Scientist: The target is an SMI1/KNR4 family protein from Chryseobacterium.

Target sequence: MKKIHESKNVKLEVELDSNNSFDNIFGKLKFMIDGKDIATNKEKNNLSYFYVDCEHLKSILENNTNIENKLFSIENNEILFLWNGWESYKLNFDSSDEEPENVKFFDRNYFRTGNIFNSFFFDEIMIFYVIESDLVKFKYWYKLNGSEIYEMNVNKDELISSLNSFLIFFNTINNDFKIRM

Starting minibinder: MRRLYRRFARSPRFNADAAEFLYRYLQQYDGVIDEDEDDEDFQRAEAIIERAENDPSISFIDLVRRIRDFLESLL

Computed backbone of the complex, before any changes:
């Protein structure tokens, strides 16, 4: 795999697939934050979707000094309890217009910051974050049989630098394909 | 964002993976527009999708950016 970025608490590595085209770049991804690789799906996936994720997260980090999330502040076991309730409700949802309050609470708060890693490299986990000045804090857990919340902290500028490195890498490769079109 | 997703999912140009990614991505904007057929903001969002459907020079990445920029402008 090629090293795209390596810093104290962030490592990004990519192995490009051989069959790529403009805005349709595939590969394998390693994305380590605070010693944990959150790109747990090690299959070849669309890096162009990860590009969209990175571009959006970079913008959020650059434009916000603080982002709070009520779900982040509760006890981890309560987060998992609410997640299990939310997942159970959504699997059995049909025509009912009334959502239970605990389902609304999870849904509202998780999706405020939890929808930033949407590419398929992250299919196995739920992950969300807060921003506290110069620090980005993540919590994540596995969707299947998850019994533990993992926590990661990273300097905001360090994370921004890693996202920039990927954006530059992707744009360089993608532009080569655009020129050949 | 259910109706906007359905409009996108009917497009023959983009595959099921693109639709799934967009659906996930748009959940953060749930409730930003009233998805009434007569709503002007909903009609504008549909027009962005329609343009990308009919213009091969607009990539999926470009489409996502255009939708995002439009939805962000409503916040």
């Amino acid at each position: 795999m090629k090293k795209i970025h390596e810093s104290k608490n962030v490592k990004l590595e990519v192995e490009l697939d051989s069959n790529n085209s403009f805005d349709n770049i595939f590969g394998k991804l390693k994305f380590m934050i605070d010693g944990k690789d959150i790109a747990t799906n090690k299959e070849k996936n669309n890096l162009s979707y990860f590009y969209v994720d990175c571009e959006h997260l970079k913008s959020i980090l650059e434009n916000n000094t603080n982002i709070e999330n009520k779900l982040f502040s509760i006890e981890n076991n309560e987060i998992l309890f609410l997640w299990n309730g939310w997942e159970s409700y959504k699997l059995n949802f049909d025509s009912s217009d009334e959502e239970p309050e605990n389902v609304k609470f999870f849904d509202r708060n998780y999706f405020r910051t939890g929808n930033i890693f949407n590419s398929f490299f992250f299919d196995e986990i739920m992950i969300f974050y807060v921003i506290e000045s110069d620090l980005v804090k993540f919590k994540y857990w596995y969707k299947l049989n998850g019994s533990e919340i993992y926590e990661m902290n990273v300097n905001k500028d360090e994370l921004i630098s890693s996202l920039n490195s990927f954006l530059i890498f992707f744009n360089t490769i993608n532009n080569d394909f655009k020129i050949r079109m | 964002m259910r109706r906007l997703y359905r409009r996108f999912a009917r497009s023959p140009r983009f595959n099921a993976d693109a639709a799934e990614f967009l659906y996930r991505y748009l959940q953060q904007y749930d409730g930003v527009i009233d998805e009434d057929e007569d709503d002007e903001d909903f009609q504008r969002a549909e027009a962005i999708i329609e343009r990308a459907e009919n213009d091969p020079s607009i990539s999926f990445i470009d489409l996502v950016r255009r939708i995002r920029d439009f939805l962000e402008s409503l916040l």

Colleague: Every structure and binding outcome here is computed, with no measured affinity behind it.

Scientist: The first step is Phe21Tyr, in the binder's helix 2. The phenylalanine rests against the target's Tyr49, Val52, Asn118 and Ser119. What happens?

Colleague: Predicted affinity is essentially unchanged, so the baseline keeps Phe21. Tyrosine preserves those contacts, reaches the target's Phe120, and hydrogen-bonds to its Asp53 and Tyr49 backbone. The new bonds may only repay the cost of taking a hydroxyl out of water.

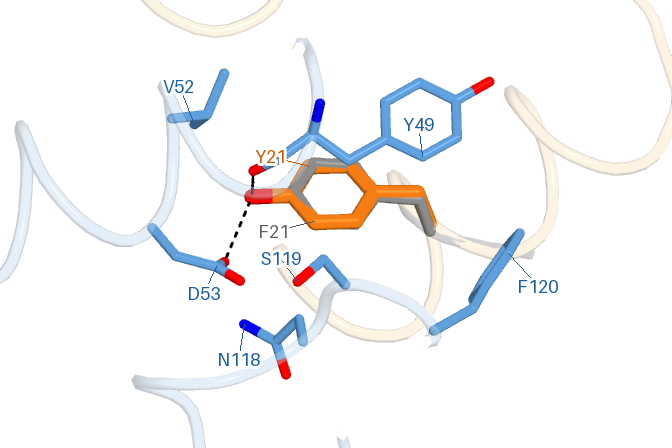
Phe21Tyr with target Tyr49, Val52, Asp53 and Asn118 to Phe120; the old side chain is gray, the new one orange and target residues blue. Only one of the repeated predictions is pictured each time, with dashes for its possible hydrogen bonds; only those that persist from model to model count as bonds in the text.

Scientist: What about Tyr29His, where the helix 2 tyrosine just grazes the target's His56?

Colleague: It ranks far lower, and the binder can't be placed reliably on the target. So faint a contact doesn't explain that; perhaps tyrosine supports the binder's own fold.

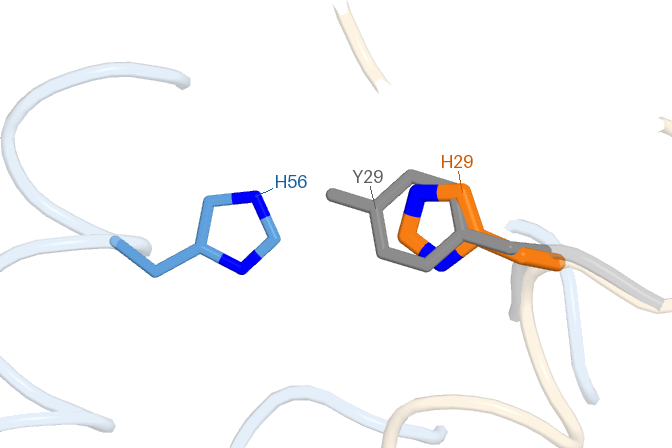
Tyr29His overlaid on the baseline pose, near target His56.

Scientist: Gln27, in the same helix, lies against the target's Phe111. How does Gln27Asp fare?

Colleague: Predicted affinity falls. Aspartate makes no lasting contact with the target, probably because it is shorter, and its charge is a poor match for an aromatic ring.

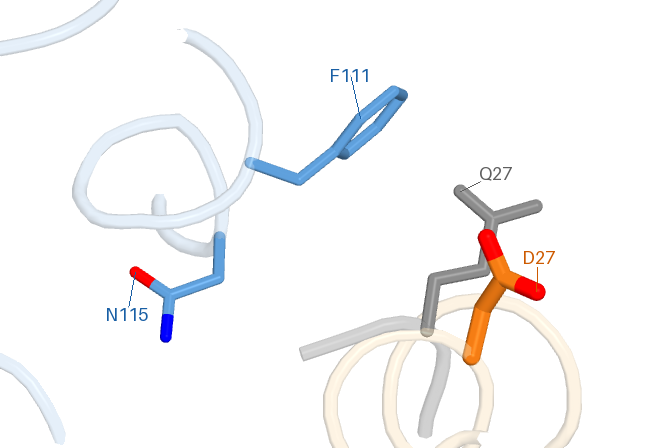
Gln27Asp with target Phe111 and Asn115.

Scientist: And Asp17Ile? That helix 2 aspartate touches the target's Phe120.

Colleague: It is computed to be strongly unfavorable. Yet isoleucine meets both Phe120 and Tyr49 on the target, and the binder's Gln28 gains a hydrogen bond to the target's Asn115 backbone. The contacts don't account for the loss, though aspartate may help stabilize the start of the helix.

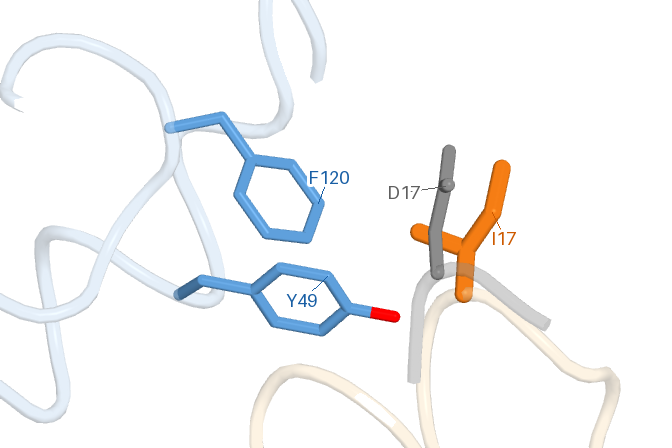
Asp17Ile with target Tyr49 and Phe120.

Scientist: Arg24Tyr changes a helix 2 arginine that salt-bridges to the target's Asp123, hydrogen-bonds to Asn115 and Asn118, and leans on Phe120. What is the result?

Colleague: It ranks about level, and Arg24 stays. Tyrosine only brushes the target's Asn118. Other contacts shift: the binder's Arg13 pairs with target Asp23, and its Gln28 replaces its Tyr25 in bonding to target His56. Such gains may offset the losses.

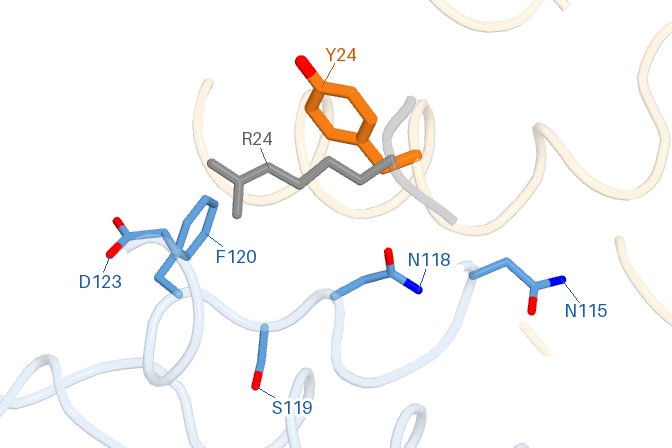
Arg24Tyr with target Asn115, Asn118, Phe120 and Asp123.

Scientist: In the binder's helix 4, Ile61 nestles among the target's Asp23, Ser48, Tyr51, Val52 and Phe170. What does Ile61Leu do?

Colleague: It is expected to reduce affinity. Leucine loses the target's Tyr51 and Val52, and hydrogen bonds from the binder's Tyr25 and Arg65 disappear. The isomers are similarly hydrophobic, so the position of the branch probably matters.

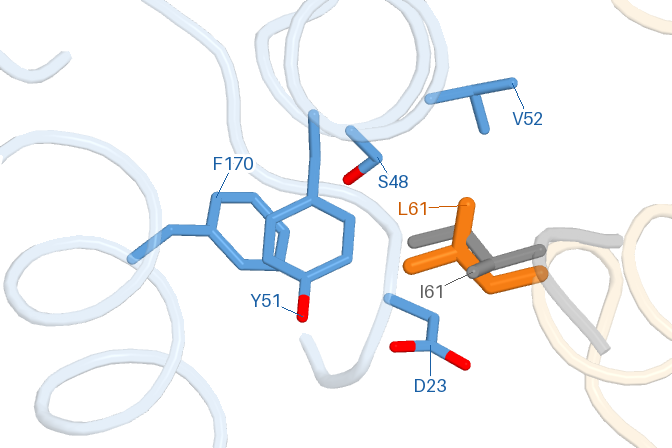
Ile61Leu with target Asp23, Ser48, Tyr51, Val52 and Phe170.

Scientist: Next is Arg65Gln, in helix 4. The arginine hydrogen-bonds to the target's Tyr51 and forms a salt bridge with Glu55.

Colleague: Predicted affinity rises, and Gln65 enters the baseline. It touches those same target residues only lightly, so contacts don't explain the gain. Possibly a second arginine is redundant, since the binder's Arg68 already pairs with target Glu55.

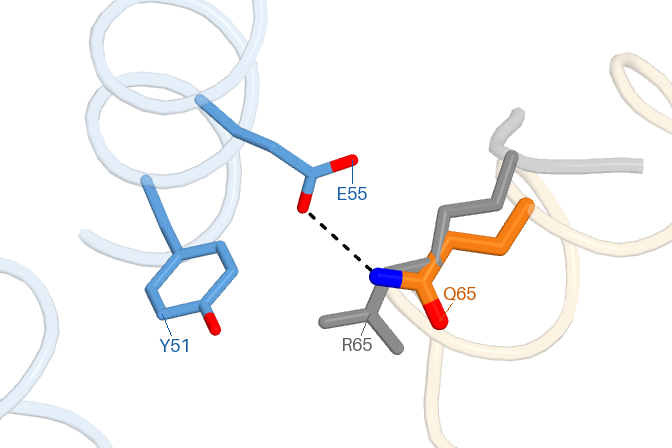
Arg65Gln with target Tyr51 and Glu55.

Scientist: In that baseline, helix 4's Phe60 sits against the target's Tyr49 and makes a backbone hydrogen bond with Asp23. How about Phe60Leu?

Colleague: The design ranks much lower. Leucine still touches target Tyr49, but the bond to Asp23 is gone. A broad, flat ring may seat this end of the helix better.

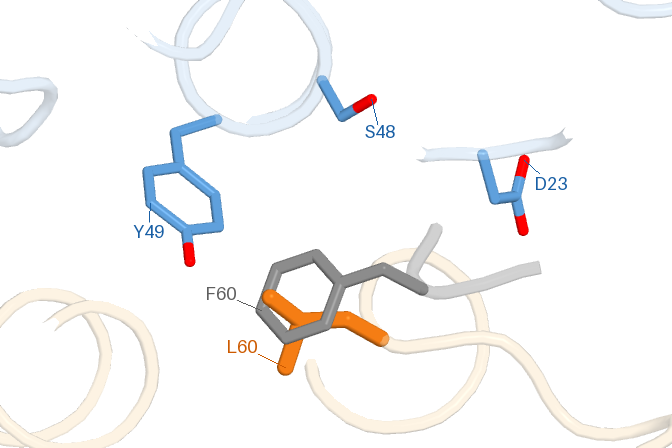
Phe60Leu with target Asp23, Ser48 and Tyr49.

Scientist: What does Ile61Leu give with Gln65 present? Isoleucine here contacts the target's Ser48, Tyr51, Val52 and Phe170.

Colleague: Predicted affinity falls here too. Leucine picks up target Asp23 while giving up Tyr51 and Val52, which again suggests a poorer fit against the target's helix.

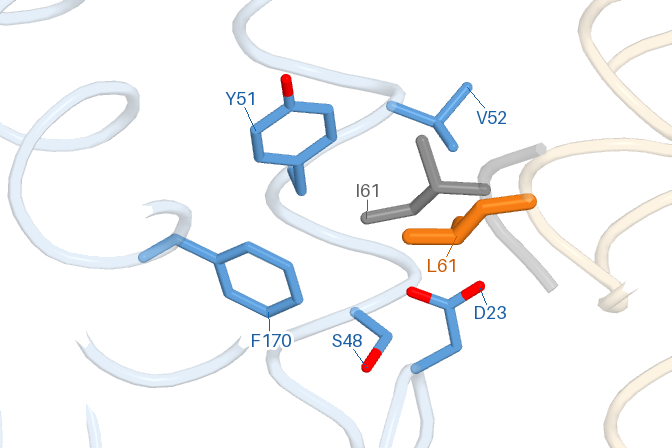
Ile61Leu in the Gln65 baseline, with target Asp23, Ser48, Tyr51, Val52 and Phe170.

Scientist: And Phe60Tyr, at the ring that meets the target's Tyr49 while its backbone bonds to Asp23?

Colleague: That is expected to enhance affinity, and Tyr60 joins Gln65 in the baseline. Both interactions persist, consistent with a preference for an aromatic ring. The hydroxyl has no evident new partner, so its advantage is unexplained.

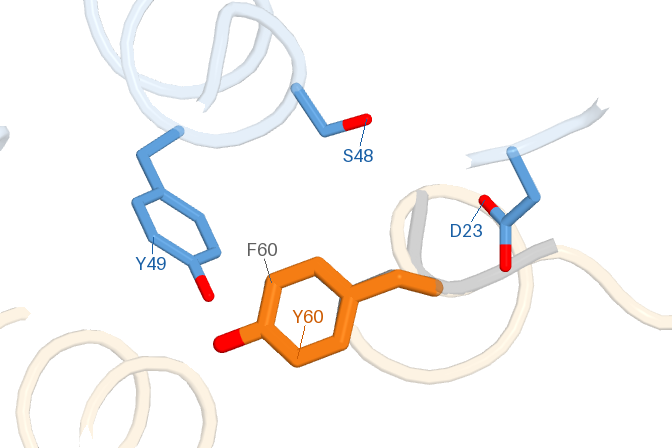
Phe60Tyr with target Asp23, Ser48 and Tyr49.

Scientist: Arg68, further along helix 4, forms a salt bridge with the target's Glu55. What comes of Arg68Asn?

Colleague: Predicted affinity falls sharply. Asparagine has no stable hold on the target, and the binder's Asp17 loses contact with target Tyr49. The short, neutral side chain probably lacks both the reach and the charge that glutamate calls for.

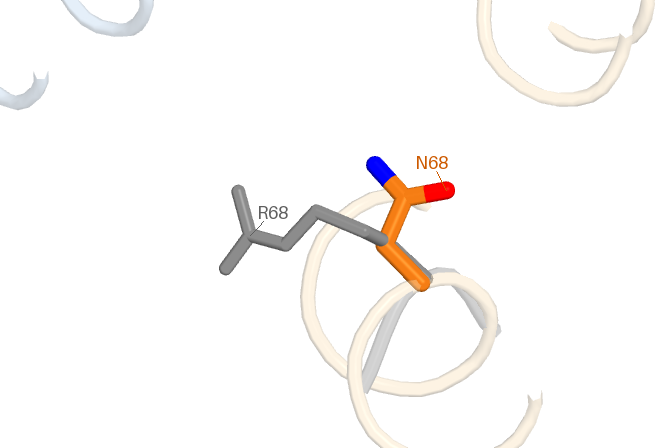
Arg68Asn with the baseline binder overlaid on the new pose, and no target residue near enough to draw.

Scientist: What about Phe21Glu, at the helix 2 ring lying among the target's Tyr49, Val52, Asn118 and Ser119?

Colleague: It is computed to be very unfavorable, and no trustworthy binding arrangement emerges. Glutamate would put a negative charge against a partly hydrophobic surface near the target's Asp53. Since tyrosine is tolerated, the site seems to favor an uncharged ring.

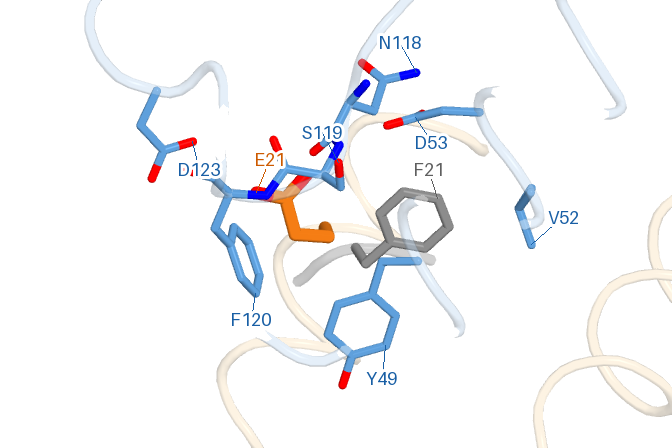
Phe21Glu overlaid on the baseline pose, with target residues including Tyr49, Val52, Asp53 and Asn118.

Scientist: Arg68Tyr puts a ring in place of the arginine paired with the target's Glu55. How does it rank?

Colleague: Far lower. Tyrosine finds no consistent partner, and the binder also loses Gln65's hydrogen bond to target Glu55 and Asp17's contact with target Tyr49. With both small and large neutral replacements faring poorly, positive charge is the likely requirement.

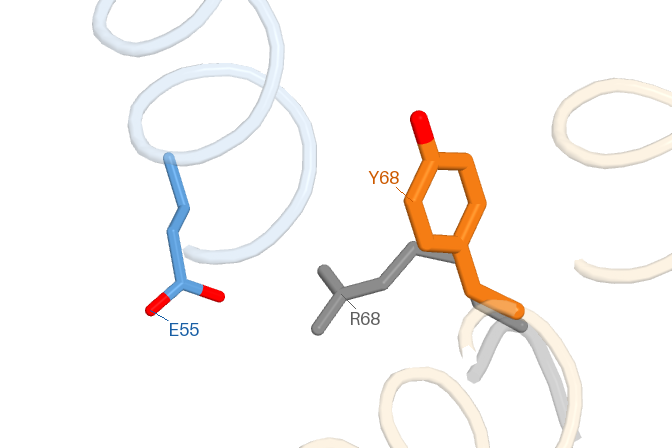
Arg68Tyr with target Glu55.

Scientist: Now Ile61Leu comes beside Tyr60, where isoleucine touches the target's Ser48, Tyr51 and Phe170.

Colleague: It is expected to reduce affinity greatly. Leucine again trades target Tyr51 for Asp23. The binder's Ser59 gains a hydrogen bond to that aspartate, but its Arg13 and Tyr60 lose their links to it. The different branching seems to unsettle neighboring contacts too.

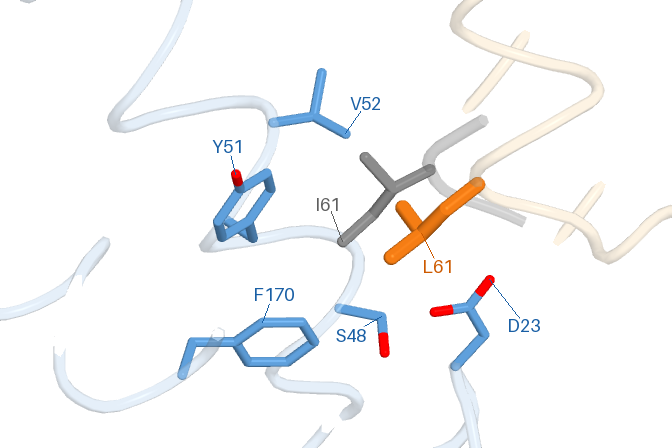
Ile61Leu in the Tyr60/Gln65 baseline, with target Asp23, Ser48, Tyr51, Val52 and Phe170.

Scientist: Val64, in helix 4, meets the target's Val52. What does Val64Met do?

Colleague: The variant ranks lower. Methionine keeps that contact, while the binder's Gln28 gains a bond to target Asn115 and its Asp17 leaves target Tyr49. A longer, more flexible chain may fit less well where a compact one already reaches.

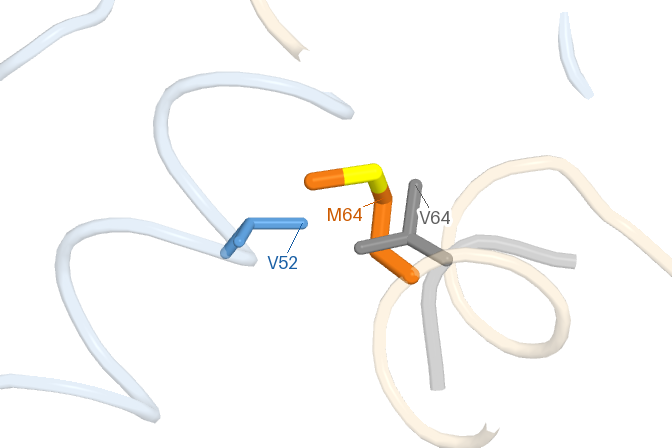
Val64Met with target Val52.

Scientist: And Tyr60Val? The tyrosine lies against the target's Tyr49, with its backbone bonded to Asp23.

Colleague: The edit is computed to be unfavorable. Like leucine, valine keeps target Tyr49 but loses the backbone bond. The binder's Tyr25 and Gln28 gain hydrogen bonds, but its Arg13 lets go of target Asp23 and its Ile61 of target Phe170. Again, the ring appears to help position the binder.

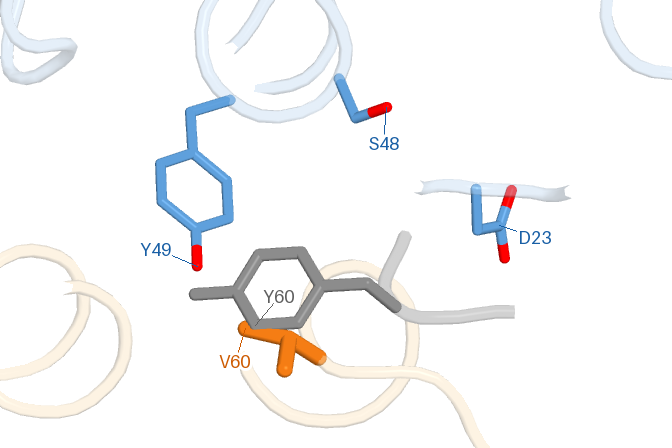
Tyr60Val with target Asp23, Ser48 and Tyr49.

Scientist: Arg13, in a binder loop, makes a salt bridge with the target's Asp23 in this baseline. What happens with Arg13Ala?

Colleague: Predicted affinity falls steeply. Alanine doesn't engage the target. The binder's Ser59 and Ile61 gain interactions with target Asp23, but its Tyr60 loses the backbone bond and its Val64 slips off target Val52. The charge pair likely anchors this side of the interface.

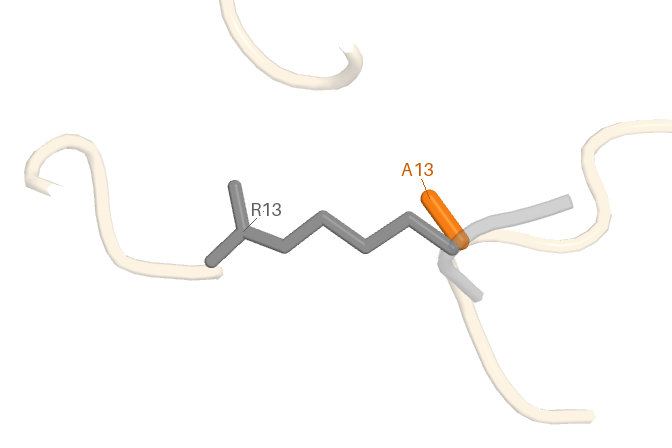
Arg13Ala with the baseline binder overlaid on the new pose, and no target residue near enough to draw.

Scientist: Ser59, in the loop before helix 4, touches the target's Asp23. How does Ser59Gln fare?

Colleague: It ranks lower, even though glutamine keeps that contact, reaches the target's Phe22 and hydrogen-bonds to Asn174. The contacts offer no reason. Serine often caps the start of a helix, and glutamine may do that less well.

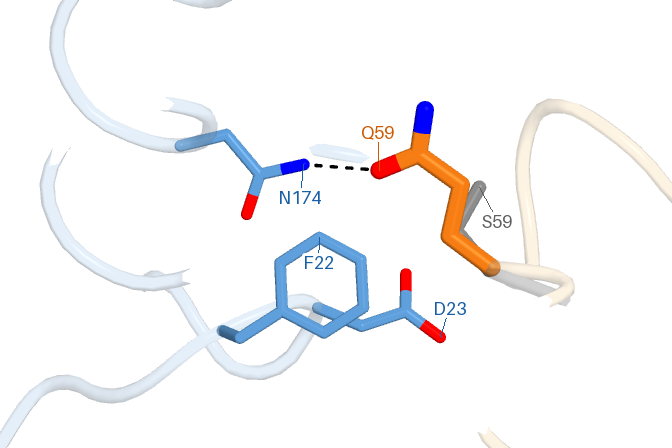
Ser59Gln with target Phe22, Asp23 and Asn174.

Scientist: Which design ranks highest overall?

Colleague: The one carrying Phe60Tyr/Arg65Gln. It ranks higher than the start, and its interface is predicted with confidence.

Final sequence: MRRLYRRFARSPRFNADAAEFLYRYLQQYDGVIDEDEDDEDFQRAEAIIERAENDPSISYIDLVQRIRDFLESLL

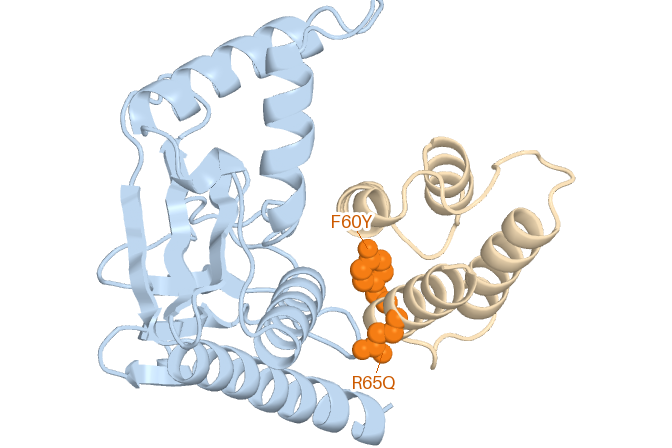
The whole final complex, with the target pale blue, the binder pale orange, and the binder's Tyr60 and Gln65 side chains as orange spheres.

Scientist: So what does this target want from a binder?

Colleague: The predictions favor hydrophobic packing against the target's helix around Tyr49, Tyr51 and Val52. On the binder, that means phenylalanine or tyrosine at 21, a ring at 60, preferably tyrosine, isoleucine at 61 and compact valine at 64. They also favor arginines at binder positions 13 and 68, facing the target's Asp23 and Glu55, with neutral glutamine at 65. The binder's Arg24 reaches target Asp123, but tyrosine there ranks about the same.

They disfavor negative charge at binder positions 21 and 27, aliphatic replacements at 60, leucine at 61 and loss of Arg13 or Arg68. They also favor keeping the binder's Asp17, Tyr29 and Ser59, whose value isn't apparent from their contacts. Extra contacts alone don't reliably raise predicted affinity.